# Editing a nanobody against the penicillinase repressor

The target is the penicillinase repressor from Bacillota: MSLIKFTNRELKVMYILWESDRALTASEIFEFIGDNKFSIFSIQNALQSLLSKNAVAVASYTKVFKTTARKYKPAISSNDYAFMQFSQYYSPKESKSDIPNLVSTLIKSEGENIDKETLDELEKLIEIKKAQYKQAQEKNVRRPIDDNNLEHSDHNNH

The starting nanobody, numbered sequentially along its chain: QVQLVESGGGLVQAGGSLRLSCAASGSTSPPYLMGWYRQAPGKQRDFLAVILVNGRTQYADSVKGRFTISRDNAKNTAYLQMNSLKVEDTAVYYCAADQGDGPPQIYWGQGTQVTVSS

All structures and binding outcomes here are in silico predictions from a model of the interface, not measurements.

## Round 1: Tyr32 to Phe

Binder Tyr32, in CDR1, hydrogen-bonds to the backbone of target Ser27 and rests against Ala69. Changing it to Phe gives a variant that underperforms the starting design, the initial reference, in silico. Phe32 touches target Val64 and Ala69 but lacks the hydroxyl, so the missing hydrogen bond is the likely cost. Tyr32 stays.

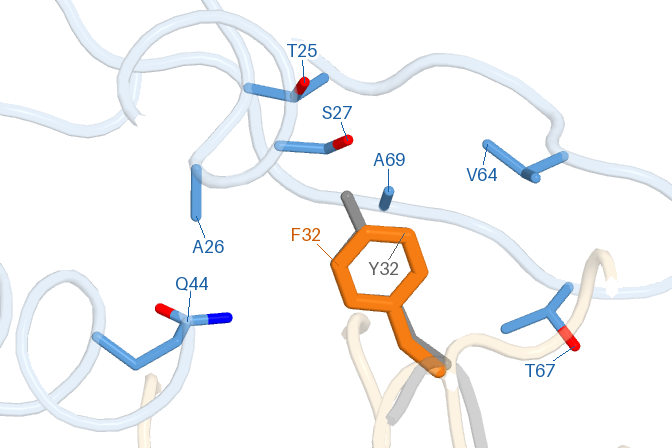
Tyr32 to Phe near target Ser27, Val64 and Ala69, with the old side chain gray, the new one orange and target residues blue. These views use one predicted model apiece and draw its polar contacts as dashes; the discussion ignores those that don't recur across predictions.

## Round 2: Val50 to Ile

In the binder's CDR2, Val50 lies against target Ile40 and Phe41. With Ile here, the design underperforms the reference in silico, and Val is retained. The variant cannot be placed reliably on the target, so crowding by the extra carbon is only a possibility.

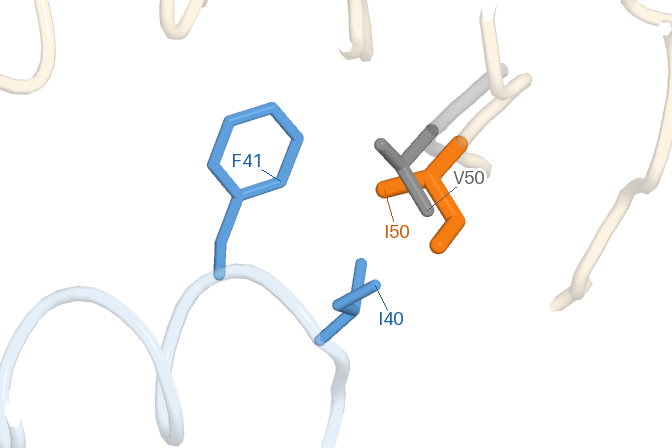
Val50 to Ile beside target Ile40 and Phe41.

## Round 3: Asp98 to Glu

Binder Asp98, in CDR3, forms a salt bridge with target Arg70 and both touches and hydrogen-bonds to Gln44. The Glu variant outperforms the reference in silico and replaces it. Glu98 keeps the salt bridge and the packing but not the hydrogen bond, while binder Asp101 gains contact with target Tyr61. The longer side chain may let the loop settle better while preserving the charge pair.

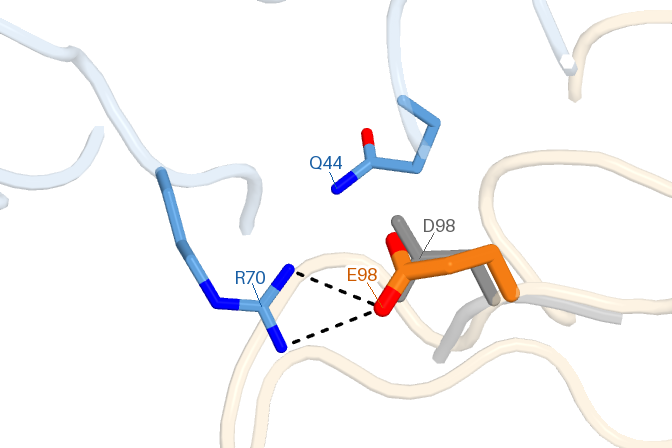
Asp98 to Glu with target Gln44 and Arg70.

## Round 4: Val53 to His

Val53 of the binder's CDR2 sits against target Val64 and Thr67. In silico, His underperforms by a wide margin and is dropped. Its modelled placement is too uncertain to assign contacts, but a larger, more polar ring may fit poorly where a small branched side chain sat.

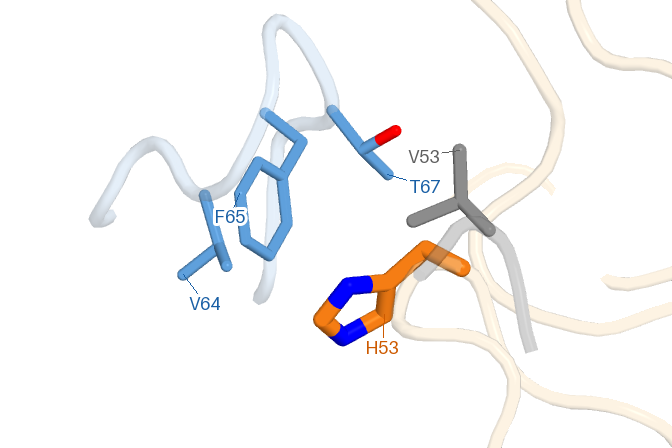
Val53 to His near target Val64, Phe65 and Thr67.

## Round 5: Leu52 to Asn

Binder Leu52, also in CDR2, makes a hydrophobic contact with target Ile40. The Asn variant greatly underperforms the reference in silico, so Leu remains. No dependable binding geometry emerges, although a polar amide is plausibly a poor partner for the hydrocarbon side chain of Ile40.

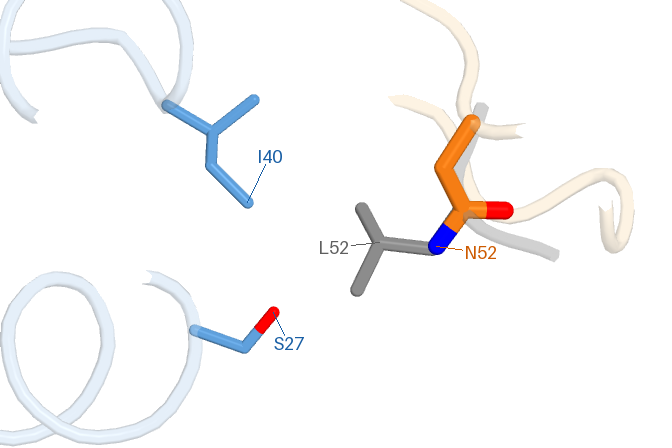
Leu52 to Asn with target Ser27 and Ile40.

## Round 6: Asn54 to Asp

The binder's CDR2 residue Asn54 touches target Val64 and Phe65. Asp, similar in shape but negatively charged, outperforms it in silico and joins Glu98 in the reference. Asp54 contacts only Val64, while binder Tyr32 and Arg56 each gain a hydrogen bond to target Ser27. The benefit may therefore be indirect, arising from a small adjustment of the neighboring loops.

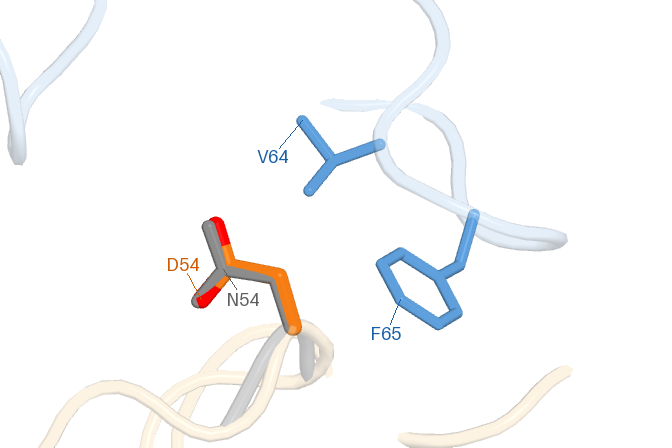
Asn54 to Asp beside target Val64 and Phe65.

## Round 7: Ser29 to Phe

Binder Ser29, in CDR1, only grazes target Lys66 and Thr67. With Phe in its place, the design underperforms heavily in silico, and the edit is discarded. The ring remains just as marginal to those residues, so the contacts do not explain the loss.

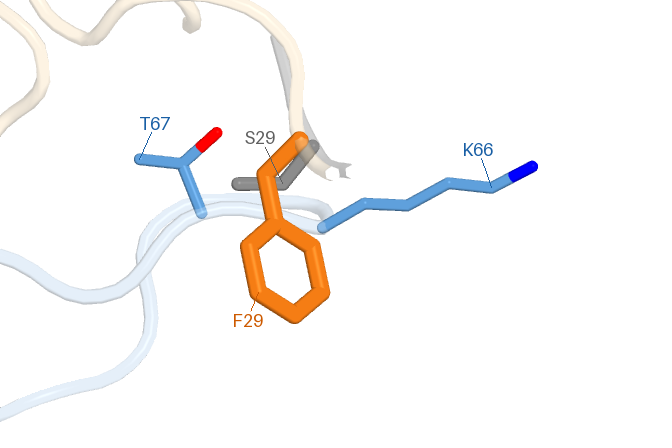
Ser29 to Phe near target Lys66 and Thr67.

## Round 8: Leu52 to Phe

Leu52 of the binder, still resting on target Ile40, now becomes aromatic. This variant falls far below the reference in silico and is set aside. Phe52 reaches target Ser27 as well as Ile40, but binder Tyr32 loses its hydrogen bonds to Ser27, and binder Asp101 leaves target Tyr61. Together with the Asn result, this suggests that the position needs both the hydrophobicity and the shape of Leu.

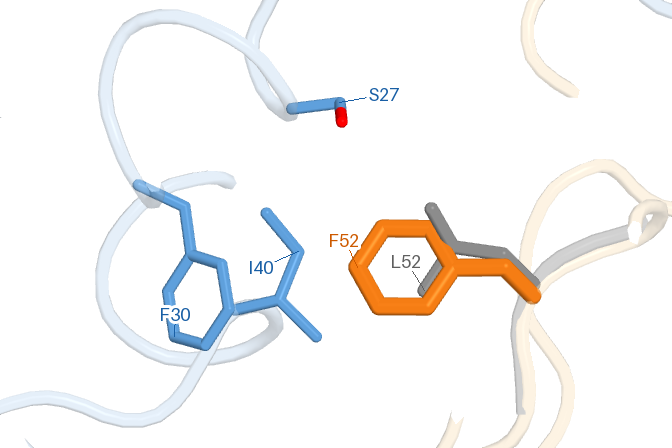
Leu52 to Phe with target Ser27, Phe30 and Ile40.

## Round 9: Ile106 to Phe

Near the end of CDR3, binder Ile106 leans on target Phe41. Phe strongly underperforms in silico, leaving the reference unchanged. The new ring touches target Phe41, Gln44 and Asn45, and binder Phe47 and Leu52 also gain contacts, while binder Asp101 loses target Tyr61. The bulk may displace CDR3, but the contacts alone do not account for so large a drop.

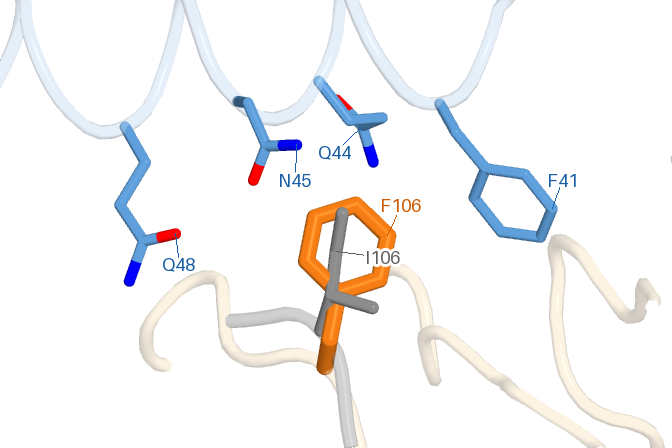
Ile106 to Phe near target Phe41, Gln44 and Asn45.

## Round 10: Pro103 to Asp

Binder Pro103, in CDR3, hydrogen-bonds through its backbone to target Arg70. In silico, the Asp variant underperforms severely, and Pro is kept. The predicted complex is too uncertain to show whether Asp pairs with Arg70. Proline's rigidity may be what holds this stretch of backbone in position.

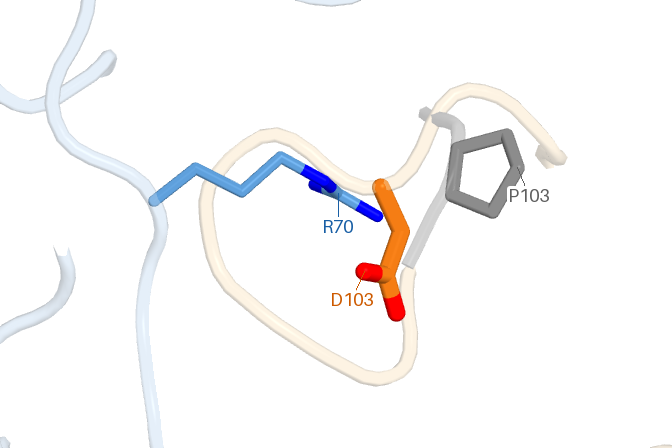
Pro103 to Asp near target Arg70, with the variant laid onto the earlier design's pose.

## Round 11: Val53 to Tyr

In the current reference, binder Val53 contacts target Val64, Phe65 and Thr67. Tyr underperforms it in silico and is not adopted. The ring keeps the same partners, but binder Asp54 loses target Val64, and hydrogen bonds disappear between binder Arg56 and target Ser27 and between the backbones of binder Gly100 and target Arg70. As with His, a ring seems too bulky for this site.

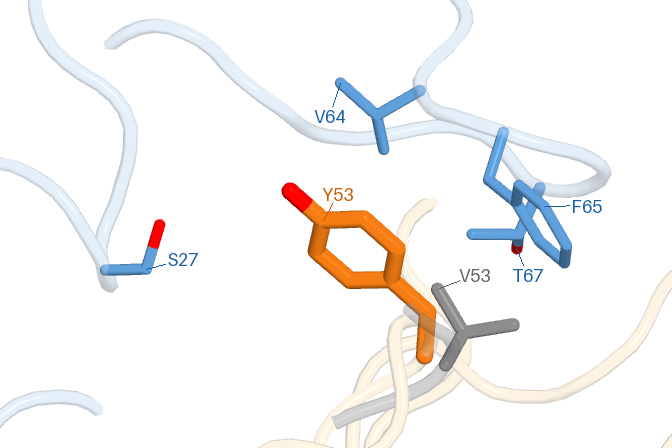
Val53 to Tyr with target Ser27, Val64, Phe65 and Thr67.

## Round 12: Gly102 to Tyr

The backbone of binder Gly102, in CDR3, hydrogen-bonds to target Arg70. Introducing Tyr makes the design underperform by a large margin in silico, so Gly stays. Tyr102 trades that bond for contact with target Val58. Binder Tyr32 and Gly100 lose bonds to the backbones of target Ser27 and Arg70, respectively, and binder Asp101 loses target Tyr61. A large side chain probably distorts a turn that glycine accommodates easily.

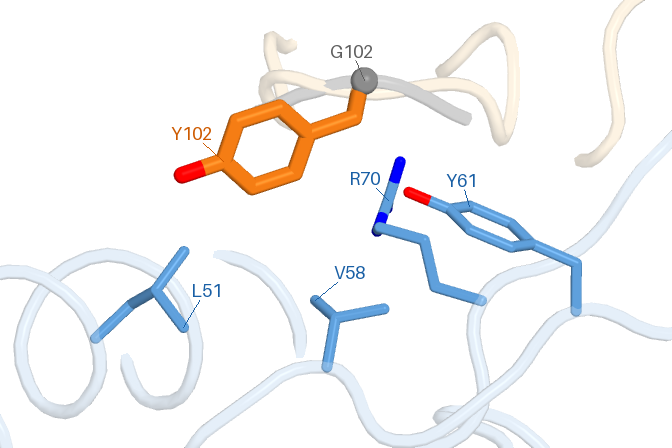
Gly102 to Tyr near target Val58, Tyr61 and Arg70.

## Round 13: Asp101 to Tyr

Binder Asp101, in CDR3, touches target Tyr61 and Thr68 and bonds through its backbone to Arg70. The Tyr variant performs about level with the reference in silico and is not carried forward. Tyr101 keeps the Thr68 contact and the backbone bond, but not Tyr61. Binder Ser29 gains a hydrogen bond to target Thr67, while binder Gly100 loses one to Arg70. These changes may offset each other, and the charge at position 101 appears dispensable.

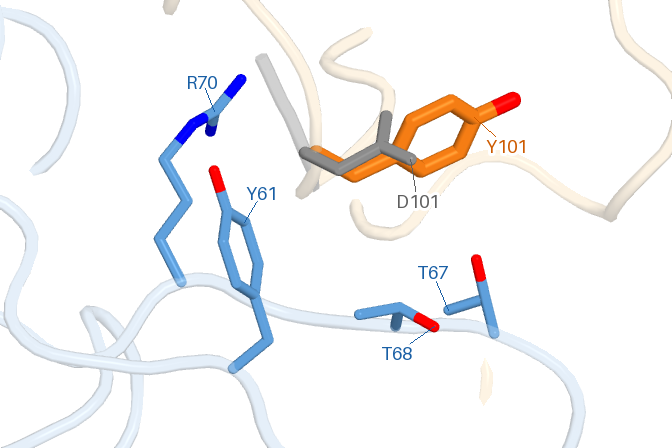
Asp101 to Tyr with target Tyr61, Thr68 and Arg70.

## Round 14: Leu33 to Phe

In CDR1, binder Leu33 lies against target Ile40 and Phe41. The Phe variant outperforms in silico and becomes the reference, retaining Asp54 and Glu98. Phe33 keeps both partners and extends to target Gln44. Binder Phe47 gains contact with target Phe41, and binder Tyr32 and the Gln105 backbone gain hydrogen bonds to target Thr25 and Gln48, respectively. Binder Gln58 loses its bond to the target Ile40 backbone. The broader ring probably covers this hydrophobic patch more completely.

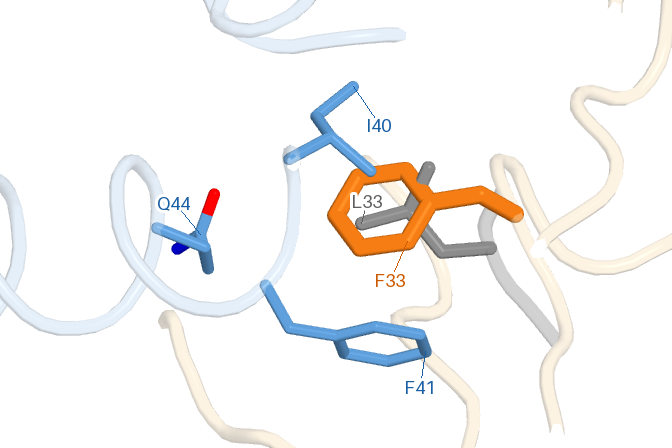
Leu33 to Phe beside target Ile40, Phe41 and Gln44.

## Round 15: Gly100 to Phe

Binder Gly100, in CDR3, uses its backbone to hydrogen-bond with target Arg70, including that residue's backbone. Phe underperforms sharply in silico and is rejected. It rests against target Tyr61, Thr68 and Arg70, but the backbone bonds vanish, and binder Asp101 loses its hold on Tyr61 and Thr68. The ring appears to take its neighbor's place at the expense of backbone pairing.

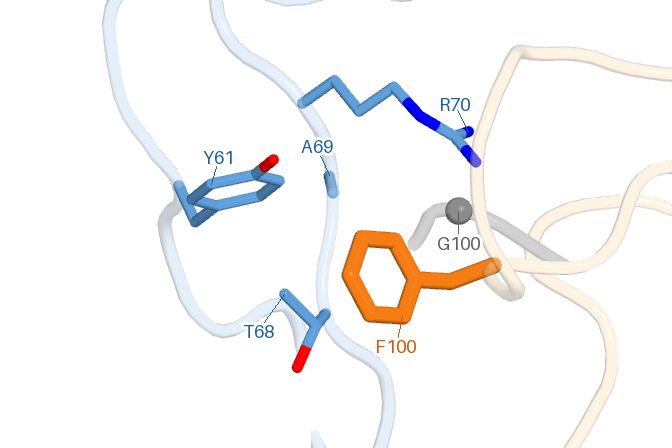
Gly100 to Phe near target Tyr61, Thr68 and Arg70.

## Round 16: Gly35 to Ser

At the end of CDR1, binder Gly35 makes only glancing contact with target Phe41. The Ser variant greatly underperforms in silico, and the reference stands. Ser35 adds no real packing. Binder Glu98 and Pro104 gain hydrogen bonds to target Gln44 and Gln48, but binder Pro30 loses target Lys66, and binder Tyr32 loses target Thr25 and Val64. Even a small side chain here may shift CDR1.

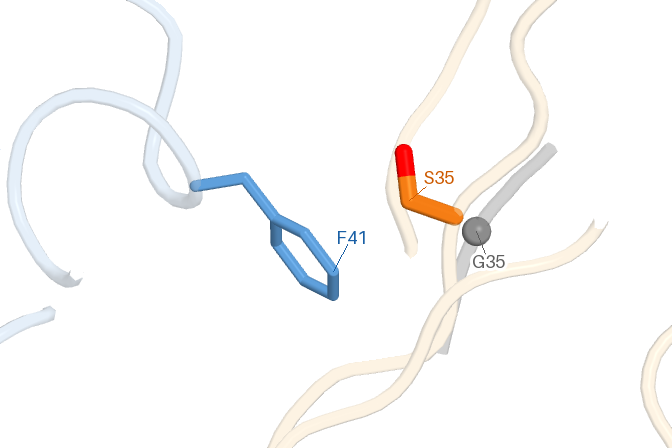
Gly35 to Ser beside target Phe41.

## Round 17: Gly100 to Glu

Binder Gly100, with its backbone bonds to target Arg70, now receives an acidic side chain. In silico, the design underperforms by a wide margin, and Gly is retained. Glu100 forms a salt bridge and hydrogen bonds with Arg70 and touches target Thr68 and Ala69, yet the backbone-to-backbone bond is gone. Binder Tyr32 also loses target Thr25 and Val64, and binder Asp101 loses target Tyr61. Since Phe breaks the same backbone pairing, that geometry may depend on glycine.

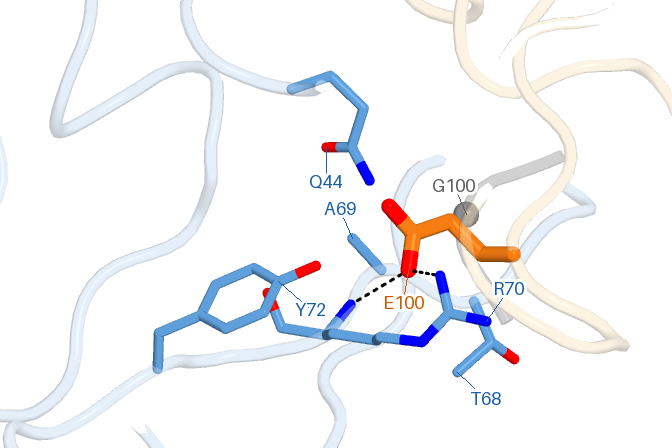
Gly100 to Glu with target Thr68, Ala69 and Arg70.

## Leu33 to Phe, Asn54 to Asp and Asp98 to Glu combined

The best design is the reference from round 14, which carries these three edits. It far outperforms the starting nanobody in silico, and its interface is predicted with confidence.

Its sequence: QVQLVESGGGLVQAGGSLRLSCAASGSTSPPYFMGWYRQAPGKQRDFLAVILVDGRTQYADSVKGRFTISRDNAKNTAYLQMNSLKVEDTAVYYCAAEQGDGPPQIYWGQGTQVTVSS

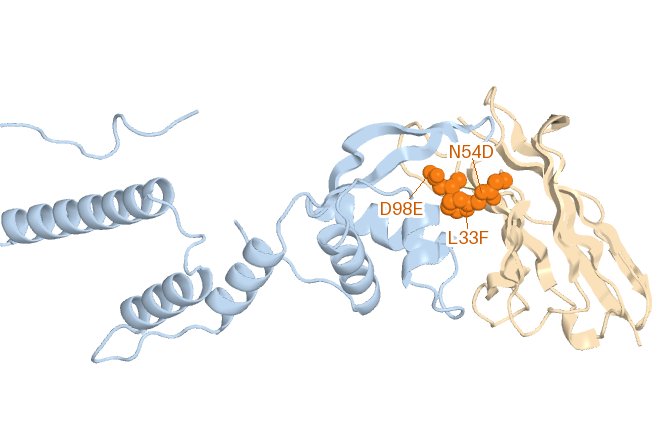
The final complex, with the target pale blue, the binder pale orange and the changed side chains Phe33, Asp54 and Glu98 as orange spheres.

## What the predictions favor

The predictions favor close hydrophobic cover of the helical target residues Ile40 and Phe41, supplied by binder Phe33, Tyr37, Phe47, Val50, Leu52, Ala96 and Ile106. An aromatic ring is preferred at 33, but added bulk is disfavored at 35, 50, 52 and 106, as is polar Asn at 52.

Around target Arg70, predicted binding is best with Glu at binder position 98 for the salt bridge and a CDR3 backbone that supplies hydrogen bonds. Gly100, Gly102 and Pro103 are best preserved, whereas position 101 tolerates either Asp or Tyr.

Near target Ser27 and Val64, the models favor the hydroxyl of binder Tyr32, compact Val at 53 and Asp at 54, alongside a salt bridge from binder Arg56 to target Glu31. At the periphery, binder Ser29 is preferred over Phe. The main edits to avoid are those that gain local contacts while disturbing the hydrogen bonds of Tyr32 or the CDR3 backbone.